Q: The target is a muconolactone isomerase domain-containing protein, with this sequence: MALFFVRATVTPPAGMPARTLYEIWDREAQAALKAMEAGVIKGLWKVAGQRVVIGILDLPDGDAIDQAIASLPIMQEMGPSVSWEVLPVRPYENFAADLRKAVSGS

The starting antibody Fv, numbered sequentially along its heavy (HC) and light (LC) chains, is: VH: EVQLEESGPELVKPGASVKISCKASGYDFTDYYINWLRQKPGQGLEWIGWVETFLTRLNEKFKDKATLTADTSSSIVYMHLSSLTSDDNAVYFCTRVDLLESSDYWGEGTLLTVSS VL: DILMTQTPLSLPVSLGDQASISCRSSQSLLNLQGKNLLEWYLQKPGQSPTLLIYKASNRISGVPDRFSGSGSGTDFTLKISRVEAEDLGVYYCFQRFSSPNTFGAGTKLEVK

Predicted starting complex, target first:
């Protein structure tokens, strides 16, 4: 299992009614809430004032990340309008432990 | 309306394998996470893992014992248990918890008996 | 693995009494969204378990309000304000915070 920071940016097509966007995003939000209940999403935030969502995912690898993203309602219904940044991350405690070893000279 | 129907009791010999099923009905959508639990005789509940269309998550304790799969066309999830011993004697439950709808659904349990 | 410790393991009560069951986790169950991923289940004799409480304090629809969950982090409590005969059985706490998800050993609520 590994941790990934994700950022999804939603850029609706020109002319899409606001209600249509909100209906699609509501289905997406319900799926995301279920993924949090299952432990796939460790945290998820809507960036205030922007069509951006950021989060931390707990999945085995990049294959699992791509599969999870592809399965999302928003990707199924308006995928070309969503862009992603995905960064593998480490618990800071693990990095801190590496530093302690490095400075102890062993 | 939502029902989880487990396959019936299993009596098997040591070393064999078994495939337990859980058929979901009442709402055709299979995007829910179906959990498998077990309960050994006279003991508490133990989480085995969950499965959905694209992903599974398995308790590491069961990595060499259990495999979880889903057949979305039939709305059936499966648990394959291998190299069975009497330590695998238990009732196996499938369940779907839906916190957004404030509901939970359970199979009746599948009794597995491994004859010694 | 997160260890879930329930106390007591057996709780004899008279009908109409208040019952209180404790669950302690070896790690905090508070997620990044500020929610405690702790659930309470009831298993009546000969039946499948049923979910009573999720996210430490939220009752599942149809669960009577005599059931209440409280606590945060590592310490959680289930209270039954007036025990009825239908409340008898084994109560389990369960954490959904990390894999593997784990149950407490159970608390048997029974008439003394």
């Amino acid at each position: 299992m590994a941790l990934f920071f994700v950022r999804a940016t939603v850029t609706p097509p020109a002319g899409m009614p606001a209600r249509t966007l909100y209906e699609i995003w509501d289905r997406e939000a319900q799926a995301a809430l279920k993924a949090m209940e299952a432990g796939v999403i460790k945290g998820l935030w809507k960036v205030a004032g922007q069509r951006v969502v950021i989060g931390i995912l707990d999945l085995p690898d990049g294959d699992a990340i791509d599969q999870a993203i592809a399965s999302l309602p928003i990707m199924q219904e308006m995928g070309p309008s969503v862009s992603w940044e995905v960064l593998p991350v480490r618990p800071y405690e693990n990095f801190a432990a590496d530093l302690r070893k490095a400075v102890s000279g062993s | 309306e939502v029902q989880l129907e487990e396959s019936g009791p299993e009596l098997v010999k040591p070393g064999a394998s078994v495939k337990i099923s859980c058929k979901a009905s009442g709402y055709d959508f299979t995007d829910y996470y179906i959990n498998w639990l077990r309960q050994k005789p006279g003991q508490g509940l133990e989480w085995i893992g969950w499965v959905e269309t694209f992903l599974t998550r398995l308790n590491e304790k069961f990595k060499d014992k259990a495999t979880l799969t889903a057949d979305t066309s039939s709305s059936i999830v499966y648990m394959h248990l291998s190299s069975l011993t009497s330590d695998d004697n238990a009732v196996y439950f499938c369940t779907r918890v839906d916190l957004l709808e404030s509901s939970d659904y359970w199979g009746e349990g599948t009794l597995l008996t491994v004859s010694s | 693995d997160i260890l879930m410790t329930q106390t007591p393991l057996s709780l004899p009560v008279s009908l109409g009494d208040q019952a209180s069951i404790s669950c302690r986790s070896s790690q905090s169950l508070l997620n990044l969204q500020g929610k405690n991923l702790l659930e309470w289940y009831l298993q009546k004799p000969g039946q499948s378990p049923t979910l009573l409480i999720y996210k430490a304090s939220n009752r599942i629809s149809g669960v009577p309000d005599r059931f209440s969950g409280s606590g945060s982090g590592t310490d959680f409590t289930l209270k039954i304000s007036r025990v009825e005969a239908e409340d008898l059985g084994v109560y389990y706490c369960f954490q959904r915070f990390s894999s593997p998800n784990t149950f407490g050993a159970g608390t048997k609520l029974e008439v003394k």

A: All the structures and effects discussed here are model predictions, untested by experiment.

Q: What does HC Y33D do in the first trial?

A: Predicted affinity is much lower. In the starting design, Tyr33 of CDR-H1 rests against Lys34, Ala35 and Ala38 on a target helix. With aspartate, the antibody has no reliable modelled position. The small alanines probably need a broad ring to cover them, and a short, charged side chain is a poor substitute, even with a lysine nearby.

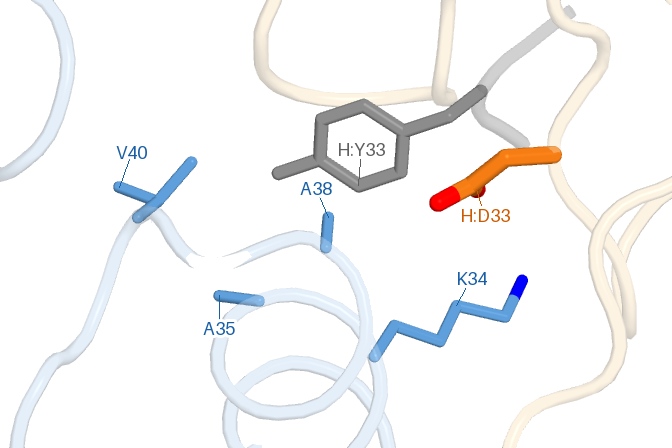
HC Y33D beside target Lys34, Ala35, Ala38 and Val40, with the old side chain in gray, the new one in orange and target residues in blue. Each close-up shows one of several predicted models, with close polar atoms joined by dashes; the text counts only contacts that most of the models share.

Q: How does LC L32W fare?

A: It leaves predicted affinity far lower. LC Leu32, in CDR-L1, nestles against the target's strand residues Lys42, Gly43, Trp45 and Ile56. The tryptophan variant cannot be placed with confidence. Tryptophan is also hydrophobic, so the likely difficulty is fitting its large, rigid rings where a leucine sits.

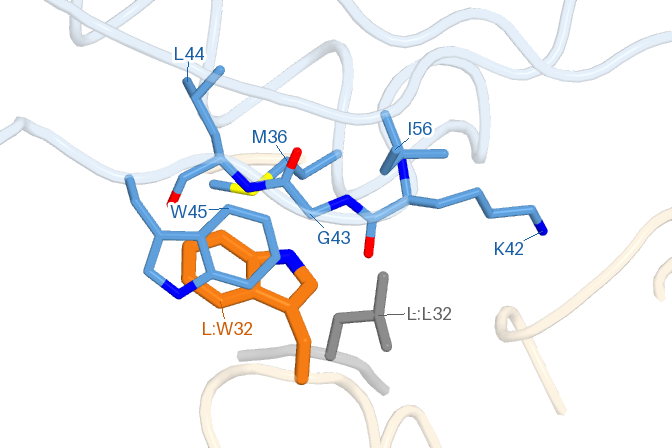
LC L32W overlaid on the parent's pose, near target Lys42, Gly43, Trp45 and Ile56.

Q: And HC L99K?

A: Predicted affinity falls far below that of the parent sequence. HC Leu99, in CDR-H3, lies against target Glu37. A lysine might seem a natural partner for glutamate, but no dependable complex emerges. Leucine may be covering the nonpolar stem of Glu37, in a spot where a charged group would be costly to bury.

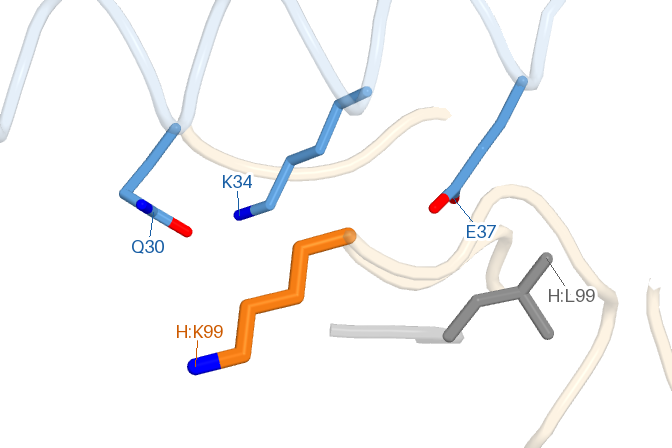
HC L99K superimposed on the parent's pose, with target Gln30, Lys34 and Glu37.

Q: What comes of combining HC L100N/LC L32F/LC S98Y?

A: Together they give much lower predicted affinity. In the parent sequence, HC Leu100 leans on the target helix at Gln30, Leu33 and Lys34, LC Leu32 sits against the strands, and LC Ser98 in CDR-L3 only grazes target Lys42. The variant's placement is uncertain. Lost hydrophobic contact at HC 100 or extra bulk at either LC position could be responsible, and this trial cannot separate them.

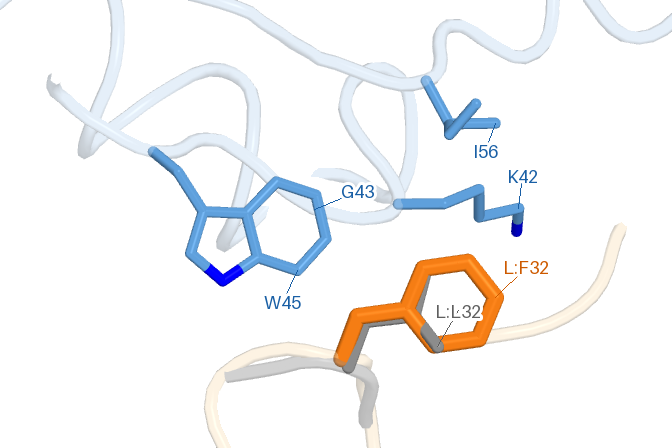
LC L32F with target Lys42, Gly43, Trp45 and Ile56.

Q: What is the effect of HC R57Y?

A: Predicted affinity is sharply lower. HC Arg57, in CDR-H2, hydrogen-bonds to the target backbone at Gly39, in a loop, and at Asp58, on a strand. With tyrosine there is no trustworthy arrangement of the complex. Arginine offers several hydrogen-bond donors on a long, flexible arm, which a stiff ring with one hydroxyl probably cannot imitate.

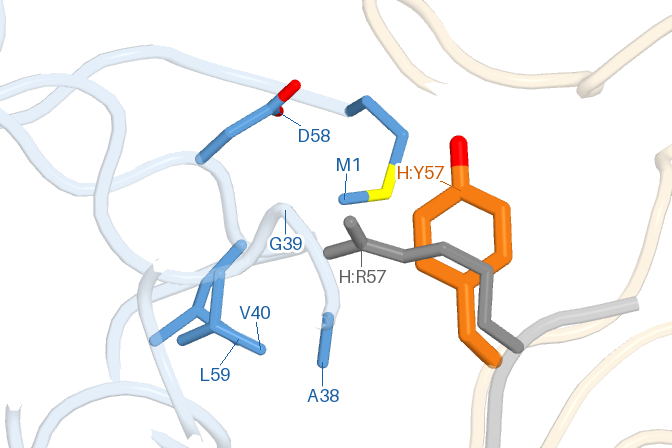
HC R57Y near target Gly39, Val40 and Asp58.

Q: How about HC Y33F/HC R57N/LC L32A?

A: This set also has far lower predicted affinity, and its contacts cannot be read with confidence. HC 33 keeps its ring against the helix only in chemical terms, losing the hydroxyl. HC 57 loses the reach that served target Gly39 and Asp58, and LC 32 loses most of the side chain that met the strands. With all of that at once, we cannot tell whether phenylalanine alone would be tolerated.

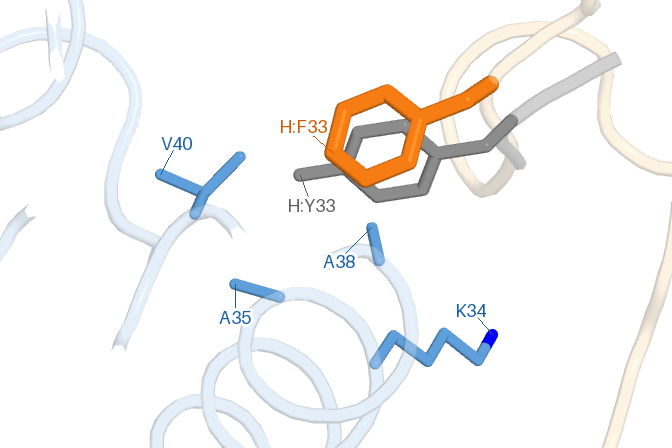
HC Y33F next to target Lys34, Ala35, Ala38 and Val40.

Q: What happens with HC Y33M by itself?

A: Predicted affinity ends up much lower. The tyrosine's fit over target Lys34, Ala35 and Ala38 gives way to an unresolved binding mode. Methionine is nonpolar, so the charge of the earlier aspartate is unlikely to be the whole story. Both replacements lack tyrosine's flat, rigid shape, which may be what this helix surface needs.

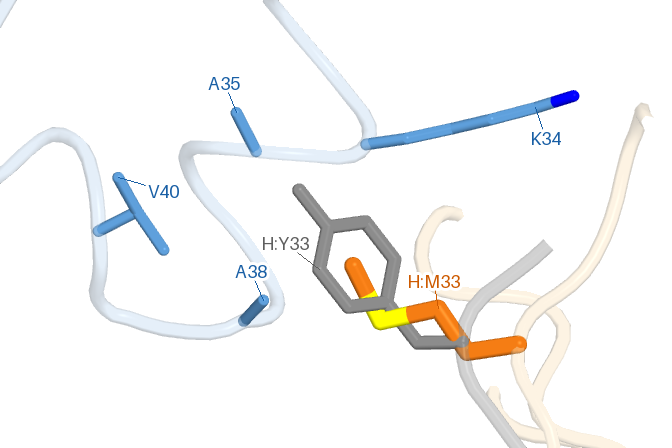
HC Y33M alongside target Lys34, Ala35, Ala38 and Val40.

Q: What about HC L99N?

A: The result is far lower predicted affinity, with no settled pose to replace leucine's contact with target Glu37. Asparagine is close to leucine in size, but polar. Taken with the lysine variant, this suggests that the position needs a hydrophobic side chain even though its target neighbour is acidic.

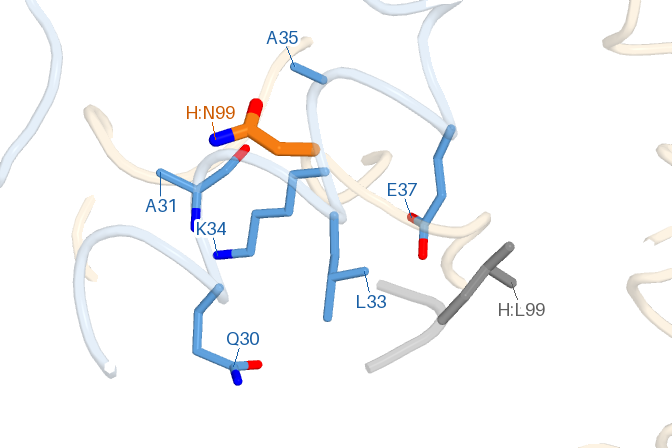
HC L99N laid onto the parent's pose, near target Gln30, Lys34 and Glu37.

Q: How does LC Q33N turn out?

A: Predicted affinity is higher, and this becomes the parent sequence. In CDR-L1, Gln33 touches target Met36, Gly43 and Trp45 and hydrogen-bonds to the backbone of Leu44. Asparagine does all the same things, so the contacts do not explain the gain. Possibly the shorter side chain holds its amide in place with less flexibility to give up.

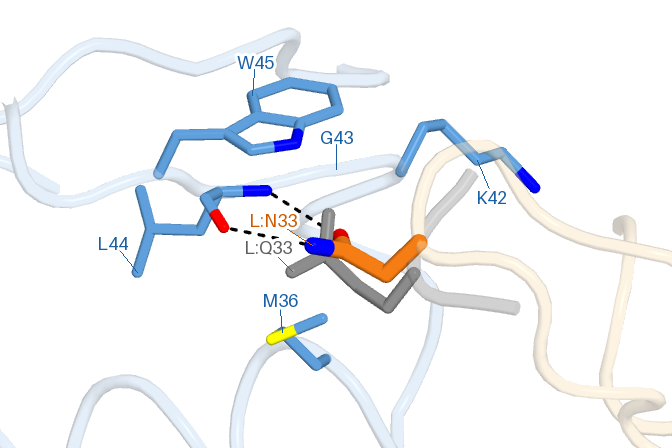
LC Q33N among target Met36, Gly43, Leu44 and Trp45.

Q: On that background, what does HC D31K do?

A: It takes predicted affinity higher and is carried forward. HC Asp31, in CDR-H1, only brushes target Lys34, whereas the new Lys31 hydrogen-bonds to it through its own backbone. The backbones of HC Leu99 and Leu100 also gain hydrogen bonds to target Glu37. Meanwhile, HC Leu100 loses touch with target Gln30, LC Asn33 loses touch with target Gly43, and HC Asp98 comes close to the like charge of Glu37.

Charge pairing with Lys34 would have favored the aspartate. The benefit more plausibly comes from a small resettling of the heavy-chain loops against the helix.

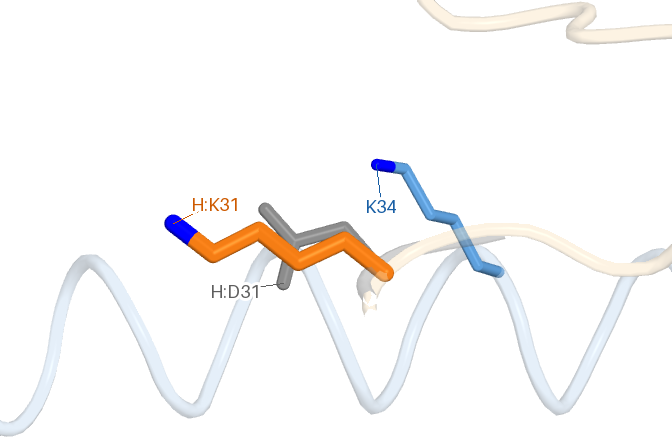
HC D31K beside target Lys34.

Q: What follows from HC I34L?

A: Predicted affinity is about the same, so the parent sequence keeps Ile34. Neither residue at this CDR-H1 position makes lasting contact with the target. Elsewhere, HC Tyr33 picks up target Val40, HC Leu100 regains target Gln30, and HC Asp98 is no longer close to target Glu37. These shifts look helpful, but bring no clear predicted benefit.

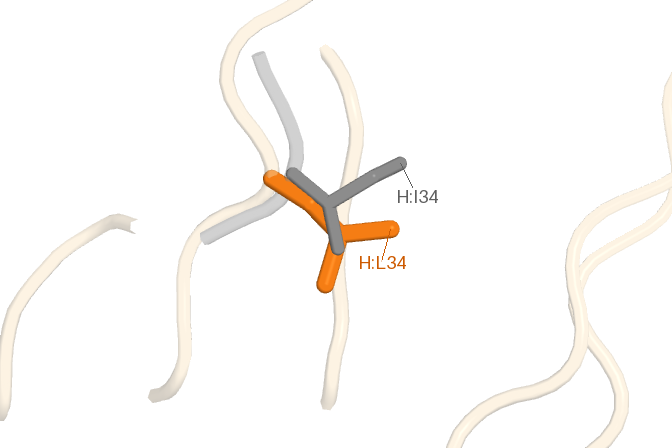
HC I34L, with no target residue near enough to be drawn.

Q: And if the mutation is HC R57T?

A: Then predicted affinity is much lower. In the current parent sequence, Arg57 bonds to the backbone of target Gly39 and Asp58 and also lies against Val40. The threonine variant finds no convincing placement. Threonine is probably too short to span these sites, and since bulky tyrosine fares poorly too, arginine's combination of reach and donor groups seems to matter.

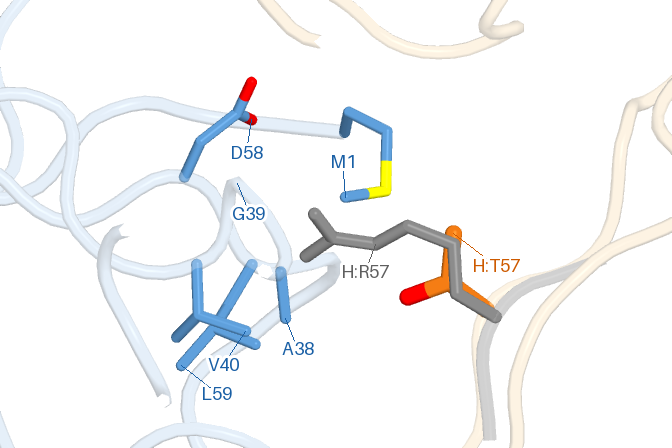
HC R57T near target Gly39, Val40 and Asp58.

Q: What is the outcome for HC E52K/LC I60A/LC S98D?

A: Predicted affinity is higher, and all three mutations join the parent sequence. HC 52 in CDR-H2 and LC 60 in CDR-L2 have no persistent target contact before or after. At LC 98, the serine that skimmed target Lys42 becomes an aspartate that forms a salt bridge with it, though also near the like charge of target Asp58. That bridge is the most visible explanation, but no variant isolates it, and the other mutations could act through loop shape or overall charge.

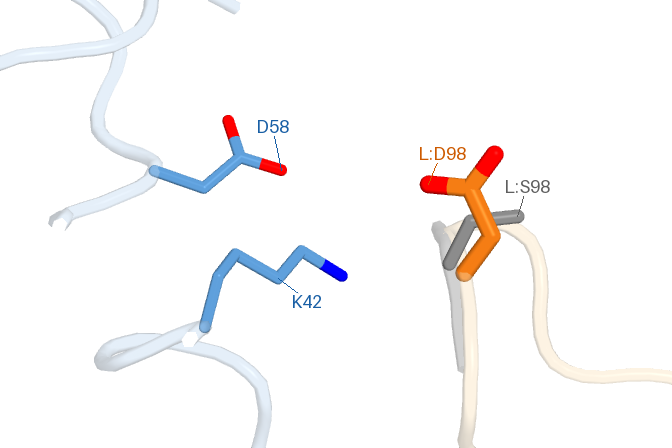
LC S98D with target Lys42 and Asp58.

Q: How does LC L32D compare with this parent sequence?

A: Its predicted affinity is far lower. Leucine's fit against target Lys42, Gly43, Trp45 and Ile56 is replaced by no credible pose. Although Lys42 is within reach, aspartate would bring a charge against the hydrophobic Trp45 and Ile56. Along with the tryptophan result, this points to a need for both nonpolar character and moderate size.

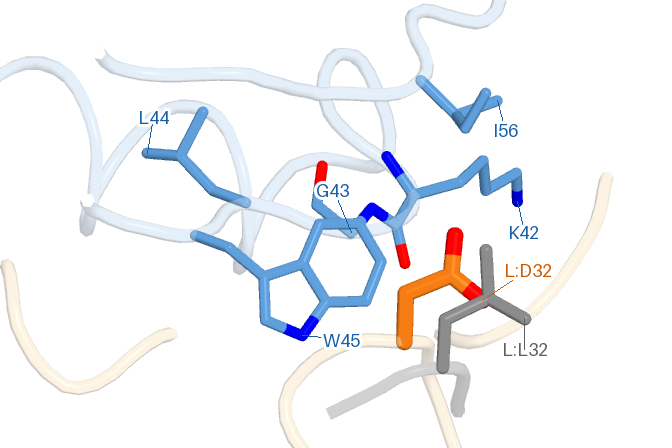
LC L32D overlaid on the parent's pose, near target Lys42, Gly43, Trp45 and Ile56.

Q: What does LC N31L bring?

A: Much lower predicted affinity. LC Asn31 makes only glancing contact with target Met36 and Lys42, yet the leucine variant cannot be positioned reliably. Such light contacts do not account for the loss. The asparagine may help shape CDR-L1 so that its neighbours at 32 and 33 meet the target.

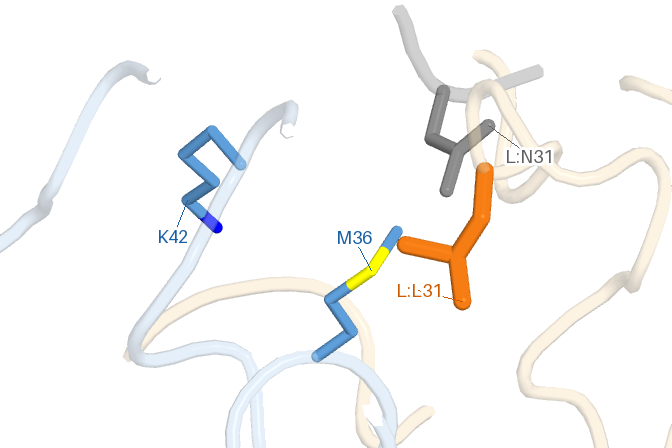
LC N31L beside target Met36 and Lys42.

Q: And LC N33Y?

A: Predicted affinity is lower by a wide margin, and the parent sequence stands. LC Asn33 sits against target Met36 and Trp45 while bonding to the Leu44 backbone. With tyrosine, the complex is left ill-defined. Both glutamine and asparagine supply an amide here, and a large ring would probably crowd the site and forfeit that bond.

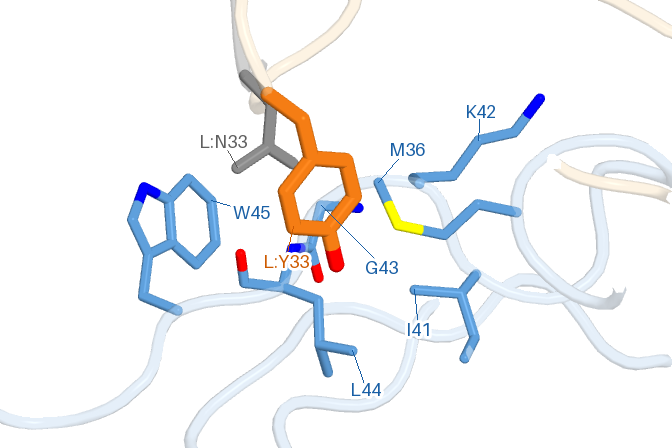
LC N33Y superimposed on the parent's pose, with target Met36, Leu44 and Trp45.

Q: Which design is best overall?

A: The one carrying HC D31K/HC E52K/LC Q33N/LC I60A/LC S98D. Its predicted affinity is far higher than the starting design's, and its interface is modelled with confidence. Its sequence is: VH: EVQLEESGPELVKPGASVKISCKASGYDFTKYYINWLRQKPGQGLEWIGWVKTFLTRLNEKFKDKATLTADTSSSIVYMHLSSLTSDDNAVYFCTRVDLLESSDYWGEGTLLTVSS VL: DILMTQTPLSLPVSLGDQASISCRSSQSLLNLNGKNLLEWYLQKPGQSPTLLIYKASNRASGVPDRFSGSGSGTDFTLKISRVEAEDLGVYYCFQRFDSPNTFGAGTKLEVK

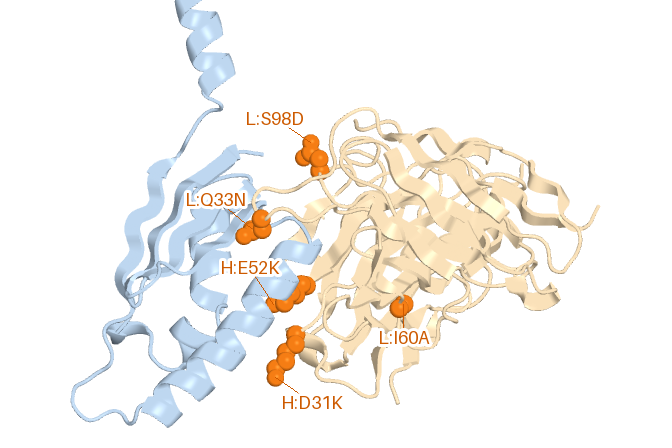
The whole final complex, with the target in pale blue, the antibody in pale orange and side chains that differ from the start as orange spheres.

Q: So what does this target want from a binder?

A: Along the target helix from Gln30 to Ala38, the predictions favor tyrosine at HC 33 and leucine at HC 99, with the backbones of HC Leu99 and Leu100 bonding to target Glu37. At target Gly39 and Asp58, they favor the long hydrogen-bond donor HC Arg57. Against the strands, they favor leucine at LC 32, a short amide at LC 33 to meet the target's Leu44 backbone, and Asn31 retained beside them.

HC Tyr32, Trp50, Phe54 and Leu55 and LC Arg96 and Phe97 also contribute contacts, but their alternatives are unexplored. At the edges, the predictions favor lysine at HC 31 and, less certainly, aspartate at LC 98 facing target Lys42. They argue against large rings at LC 32 or 33, polar side chains at HC 99, and trading a fitted hydrophobic or aromatic residue for a charge simply because an opposite charge lies nearby.